Biochemist: The target is a DUF1425 domain-containing protein from Truepera sp., possibly just one domain of it, and the binder is a 94-residue minibinder.

Target sequence: MPLAISRTLAGLALLALSSCAFTYLPLIPEARTLPPSLDLRGSVGLIQDGDSLALHLTLREVPAADWLAVQWYDPNNRIVASESIWLDPSSAGATRVLFLPAEATWQPGLWRAVVSFQGQVVRQFSLAVEAG

Starting binder sequence: NEEFKKIIDKLIKELRKKIKDFDGDPKKMVKEVKKLLKKAAAEAEGDPEAAKMLRAFEKFLDNLRFLSSKQFKKSLKQMLKQLIKALEAKKKKQ

In silico complex, binder last:
């Protein structure tokens, strides 16, 4: 009985995680095939900046002119802000710093920044903020 | 060229007005902004990068549907400011 209940609860938890994953799919399906993507290798990612966050992105290569988009997720897995920056190939080599908008409610837990380019998720950055 | 600059100037003026006067329903504002972007993108076909910028931005507005009403309003204003910045930069490059 306990093992069957555990498998049922694990199955429900996986479905819940799958529901959260569907939040990202609208950013990907637009382009069913993956074109050459924005190269963010070596990016520092999320850093805590007081009672907020900064996202540090290193733009190694920008394959085409398009919008860089960042969706900020709070520890309750809710999108709390959306930001966009127009990039072109001359943006390559730069570091961009984006800040969690001030209206977001600061709280401990797992924060995420989902970065997309050309309608596709390129990378997700996360940072676990400690309760203090 | 001159016709392109007029299109961009008109769009920037209308976007700034939406940002300044925004006290209404964010969903209605998104609909109005989408109409402006569609018209400007069609008129800007002579500059494929500008047309792409406008059409891609229009699709980005759909991502706002996941935000709370307060966050929706703030993100919408910030995204429109970034669009204006990109349009001004594009106009300067000619």

How does this design sit?

Structural biologist: All the structures and binding effects here come from computation, not measurement. The binder lays helices 3 and 4 against the target's strands and neighbouring loops. Binder M53, F57, F60 and L83 gather around target W67, while binder E49, M53 and A86 meet target W86. Further along, binder L67 rests on target I79, V80 and A81, and binder K52 and K93 form salt bridges with target D66 and D88. This design is our first reference, and each variant is compared with the best one so far.

Biochemist: What does S75A do in the binder's helix 4?

Structural biologist: It ranks far lower. Binder S75 hydrogen-bonds to the backbone of target S82, and alanine lacks the hydroxyl to do so. The variant has no reliable predicted pose, which suggests that this polar link helps locate the starting design.

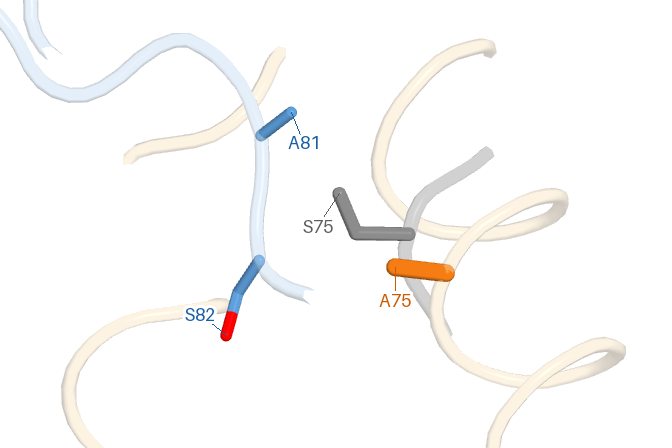
S75A beside target A81 and S82, with the old side chain in gray, the new one in orange and target residues in blue. Each close-up shows one of several predicted models, with close polar atoms joined by dashes; only those that persist from model to model count as bonds in the text.

Biochemist: And L64Y, in helix 3?

Structural biologist: That is predicted to be harmful. Binder L64 only grazes target S82, and with tyrosine the binder's placement becomes uncertain. A long, rigid ring may not fit there, though so faint a contact explains little.

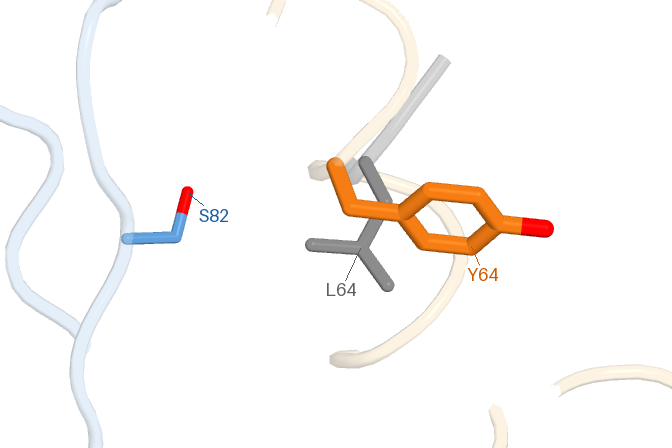
L64Y near target S82.

Biochemist: How does F57Y fare?

Structural biologist: It ranks much lower. Binder F57 lies against target W67, a nonpolar pairing of aromatic rings. Tyrosine adds only a hydroxyl, yet no convincing pose emerges. Perhaps that group ends up crowded, or buried without a partner.

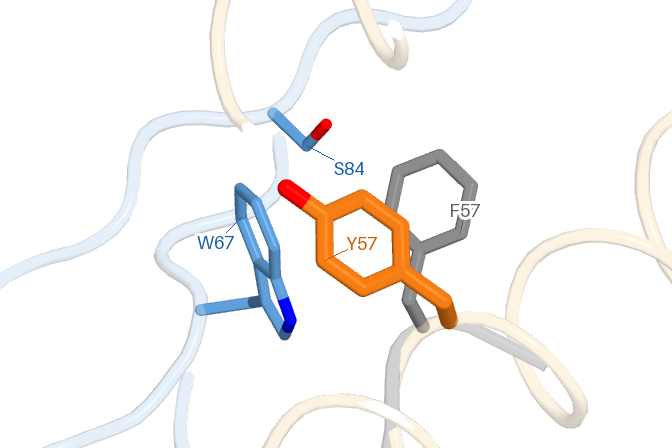
F57Y with target W67 and S84, the variant overlaid on the reference's pose.

Biochemist: What about L83Y, in helix 4?

Structural biologist: The prediction is that it does great harm. Binder L83 also contacts target W67, and the model cannot place the tyrosine variant with confidence. The space beside that tryptophan probably suits a branched aliphatic side chain better than a flat ring.

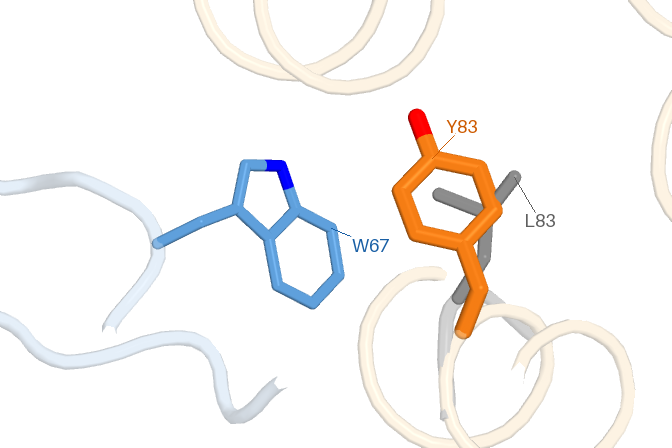
L83Y with target W67, the variant overlaid on the reference's pose.

Biochemist: And F66Y, in helix 3?

Structural biologist: It is predicted to be harmless, ranking about level. Binder F66 sits against target I79, whereas tyrosine just brushes it. That contact seems to matter little, and the reference keeps its phenylalanine.

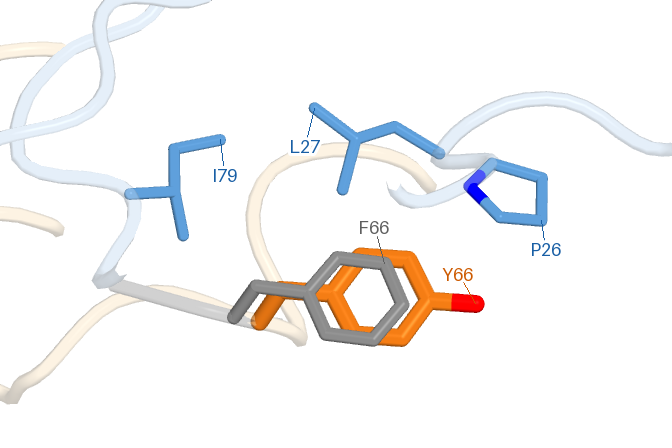
F66Y with target P26, L27 and I79.

Biochemist: What happens with Q82T?

Structural biologist: The variant ranks lower. Binder Q82, in helix 4, makes only glancing contact with target W67, S84 and I85, and threonine leaves the pose in doubt. It is shorter and branches next to the backbone, so it may reach the target poorly or sit less comfortably in the helix.

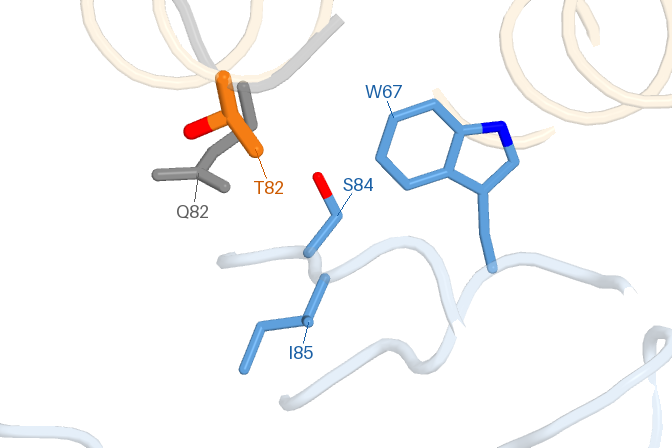
Q82T with target W67, S84 and I85.

Biochemist: How about K93N, near the binder's C-terminus?

Structural biologist: The ranking is essentially unchanged. Binder K93 pairs with target D88, while the short, neutral asparagine makes no lasting contact. Elsewhere, binder Q82 settles against target S84. The salt bridge looks dispensable, perhaps because water competes for charges at the rim. With nothing gained, K93 stays.

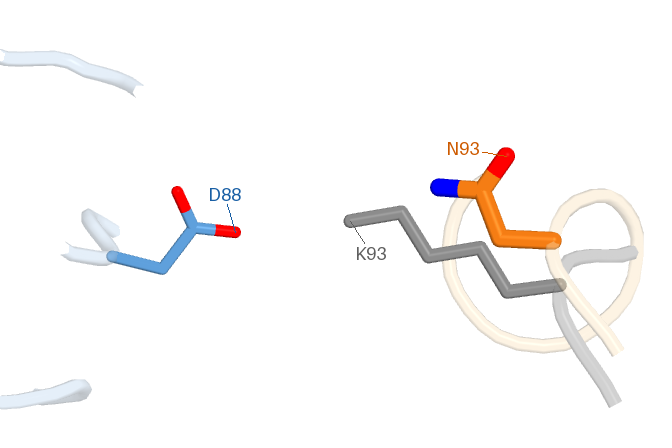
K93N near target D88.

Biochemist: What comes of A86W in helix 4?

Structural biologist: It is predicted to be very harmful. Binder A86 puts its methyl against target W86, and a tryptophan in its place yields no dependable pose. Where a methyl already reaches the target, there is probably no room for a double ring.

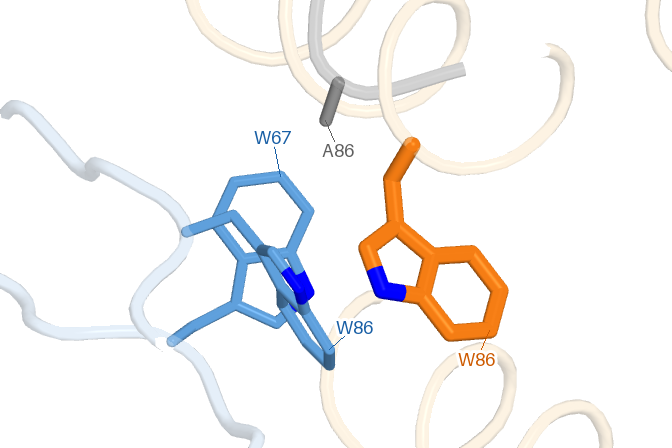
Binder edit A86W with target W67 and W86.

Biochemist: And A86G at the same position?

Structural biologist: It ranks lower too, though less severely, and its pose is also uncertain. Glycine removes the methyl that meets target W86 and tends to loosen helices. Together, the two variants suggest that this spot needs a side chain, but a small one.

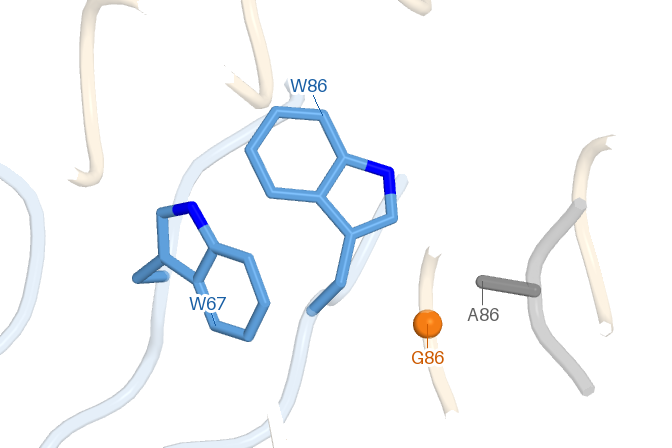
Binder edit A86G with target W67 and W86.

Biochemist: Where does M53Y, in helix 3, come out?

Structural biologist: It ranks far lower than the reference. Binder M53 touches both target W67 and W86, and its backbone hydrogen-bonds to W67. With tyrosine, no clear binding arrangement is predicted. Methionine's flexible chain can presumably mould itself to the two tryptophans in a way a stiff ring cannot.

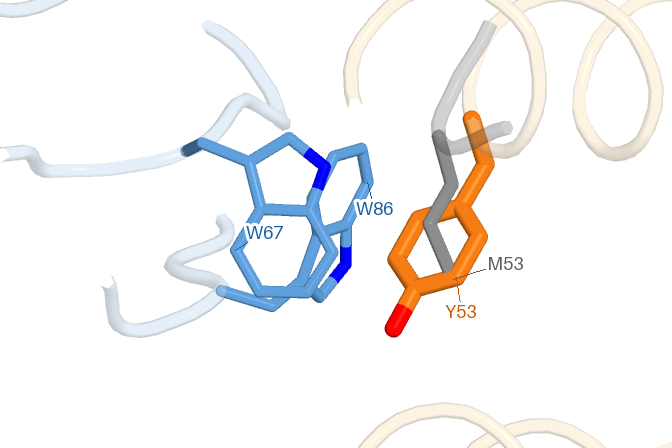
M53Y with target W67 and W86, the variant overlaid on the reference's pose.

Biochemist: What does M79N do in helix 4?

Structural biologist: It ranks far higher and becomes the reference. Binder M79 only skims target S82 and S84. Asparagine hydrogen-bonds to the backbone of both, makes a further bond to S84 and lies against target E83. Its amide can both donate and accept, which likely suits the exposed backbone groups of this strand.

Binder F60 also gains contact with target S82. The hydrogen bonds from binder E49 to target W86 and from binder S75 to target S82 drop out, so neither appears essential in this setting.

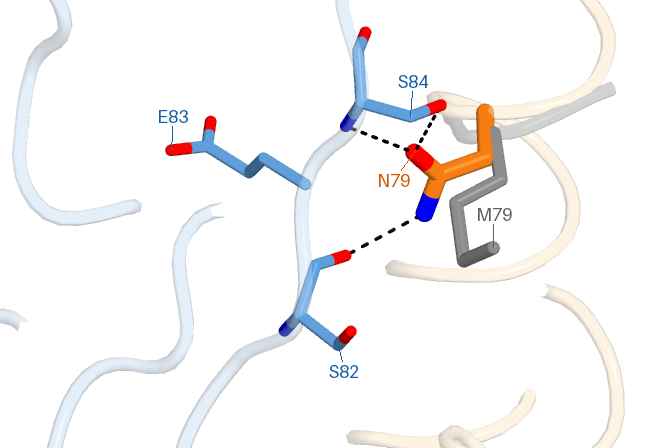
M79N with target S82, E83 and S84.

Biochemist: With M79N in place, how does N63V do?

Structural biologist: Its predicted effect is neutral. Binder N63, in helix 3, is only lightly in touch with target Q71, I79 and S82. Valine rests against target Q71, and binder S75 recovers its bond to the backbone of target S82. Added contacts need not lift the ranking, and the edit is not kept.

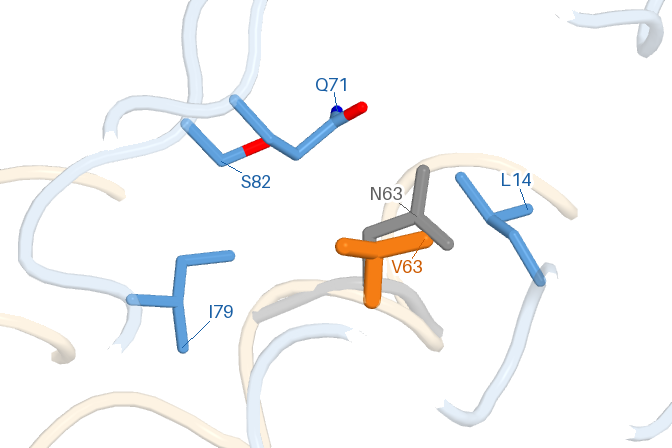
N63V with target L14, Q71, I79 and S82, the reference binder overlaid on the variant's pose.

Biochemist: And F60V, a turn earlier in that helix?

Structural biologist: This edit is predicted to be helpful, and it joins M79N in the reference. Binder F60 spreads over target A69, S82, E83 and S84, whereas valine contacts target W67 and S84. The smaller nonpolar group may let the helix sit more comfortably beside the tryptophan. The ranking rises even though binder K52 loses its salt bridge to target D66 and binder N79 no longer lies against target E83.

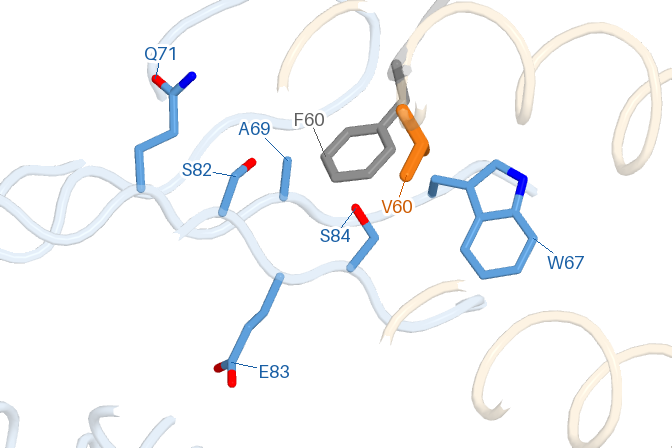
F60V with target W67, A69, Q71, S82, E83 and S84.

Biochemist: What about Q71L in the binder's helix 4?

Structural biologist: It ranks much the same. Binder Q71 leans on target V80, and leucine keeps that contact while also reaching target E103. The position seems to accept either a polar or a nonpolar side chain of this size. The reference retains glutamine.

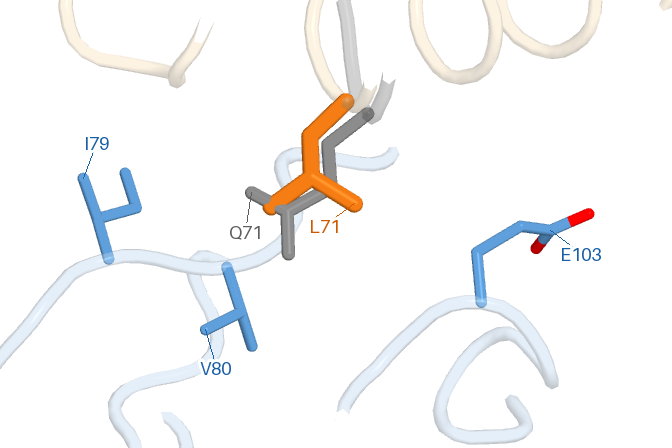
Binder edit Q71L with target I79, V80 and E103.

Biochemist: How does L83H fare on this reference?

Structural biologist: It ranks far lower. Histidine still meets target W67, as leucine does, but binder M53 loses its packing on W67, and binder E49 its packing on target A65 and W86. Binder N63 gains contact with target Q71, evidently without compensating. The polar ring seems to unsettle its neighbours around the tryptophans.

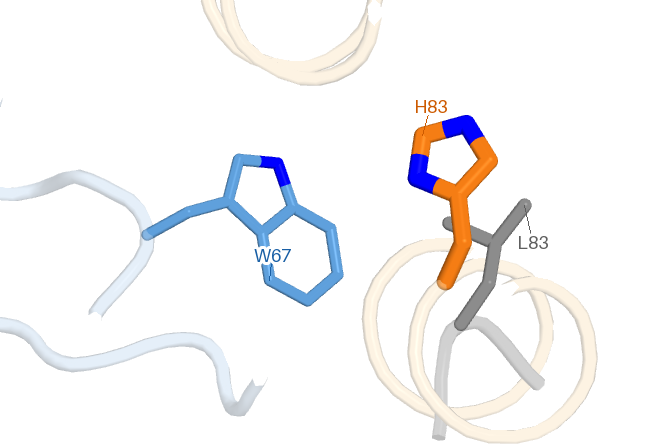
L83H beside target W67.

Biochemist: And L83F?

Structural biologist: It too is predicted to be strongly harmful. Phenylalanine keeps the contact with target W67, but binder E49 and A86 both lose their packing against target W86. Since this ring is nonpolar, polarity alone cannot account for the results at binder position 83. Tyrosine, histidine and phenylalanine all point to shape as the likelier problem.

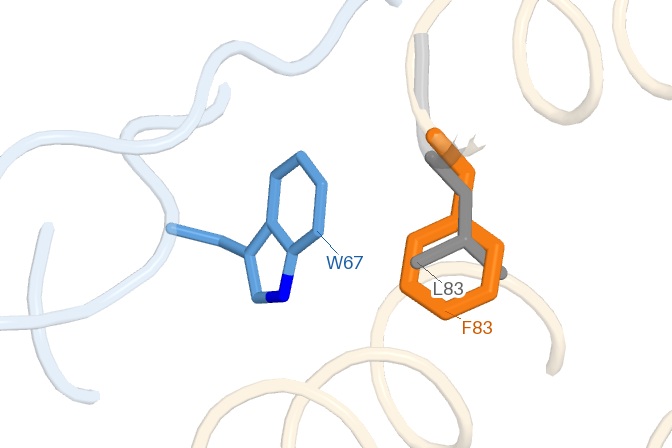
L83F beside target W67, the reference binder overlaid on the variant's pose.

Biochemist: What does Q82N do?

Structural biologist: It ranks higher and is carried forward. Binder Q82 makes only marginal contact with target W67, S84 and I85, while asparagine hydrogen-bonds to target E83 and the backbone of target S84. Binder Q78 also comes to rest against target E83. One methylene less appears to set the amide at a useful distance. Threonine is short too but has no amide, although it was assessed before M79N and F60V, so the comparison is imperfect.

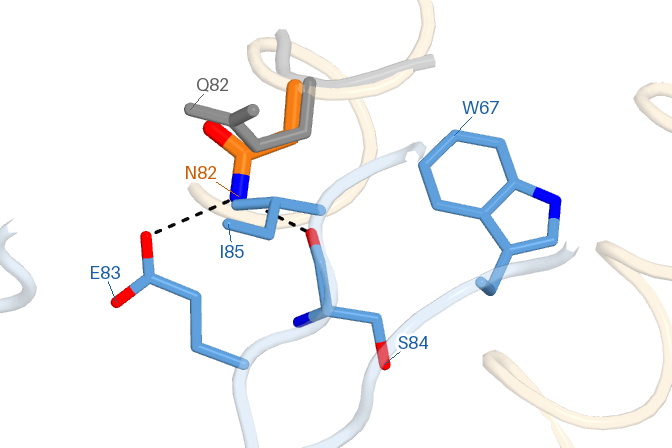
Q82N with target W67, E83, S84 and I85.

Biochemist: Which design is best overall?

Structural biologist: The one carrying F60V+M79N+Q82N. It ranks far higher than the start, and its interface is predicted with confidence. The hydrogen bonds from binder E49 to target W86 and from binder S75 to target S82 are present again.

Final binder sequence: NEEFKKIIDKLIKELRKKIKDFDGDPKKMVKEVKKLLKKAAAEAEGDPEAAKMLRAFEKVLDNLRFLSSKQFKKSLKQNLKNLIKALEAKKKKQ

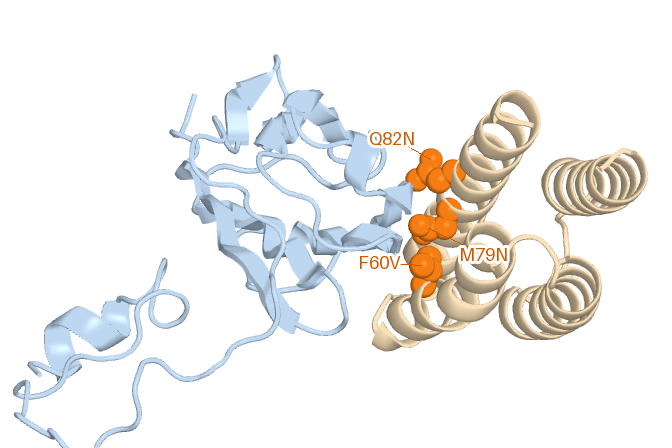
The whole final complex, with the target in pale blue, the binder in pale orange and side chains that differ from the start as orange spheres.

Biochemist: So what does this target want from a binder?

Structural biologist: The predictions favor a close nonpolar fit around target W67 and W86. On the binder, that means flexible M53, aromatic F57 without a hydroxyl, compact V60, aliphatic L83 and small A86. Alongside, they favor short polar side chains facing the target strand from S82 to S84, with binder S75, N79 and N82 bonding to its backbone. Binder positions 63, 66, 71 and 93 tolerate the substitutions tried.

The changes to avoid are rings at binder position 83, tyrosine at 53, 57 or 64, tryptophan or glycine at 86, threonine at 82 and alanine at 75. In these predictions, well-fitted shapes and well-placed amides do more than added bulk.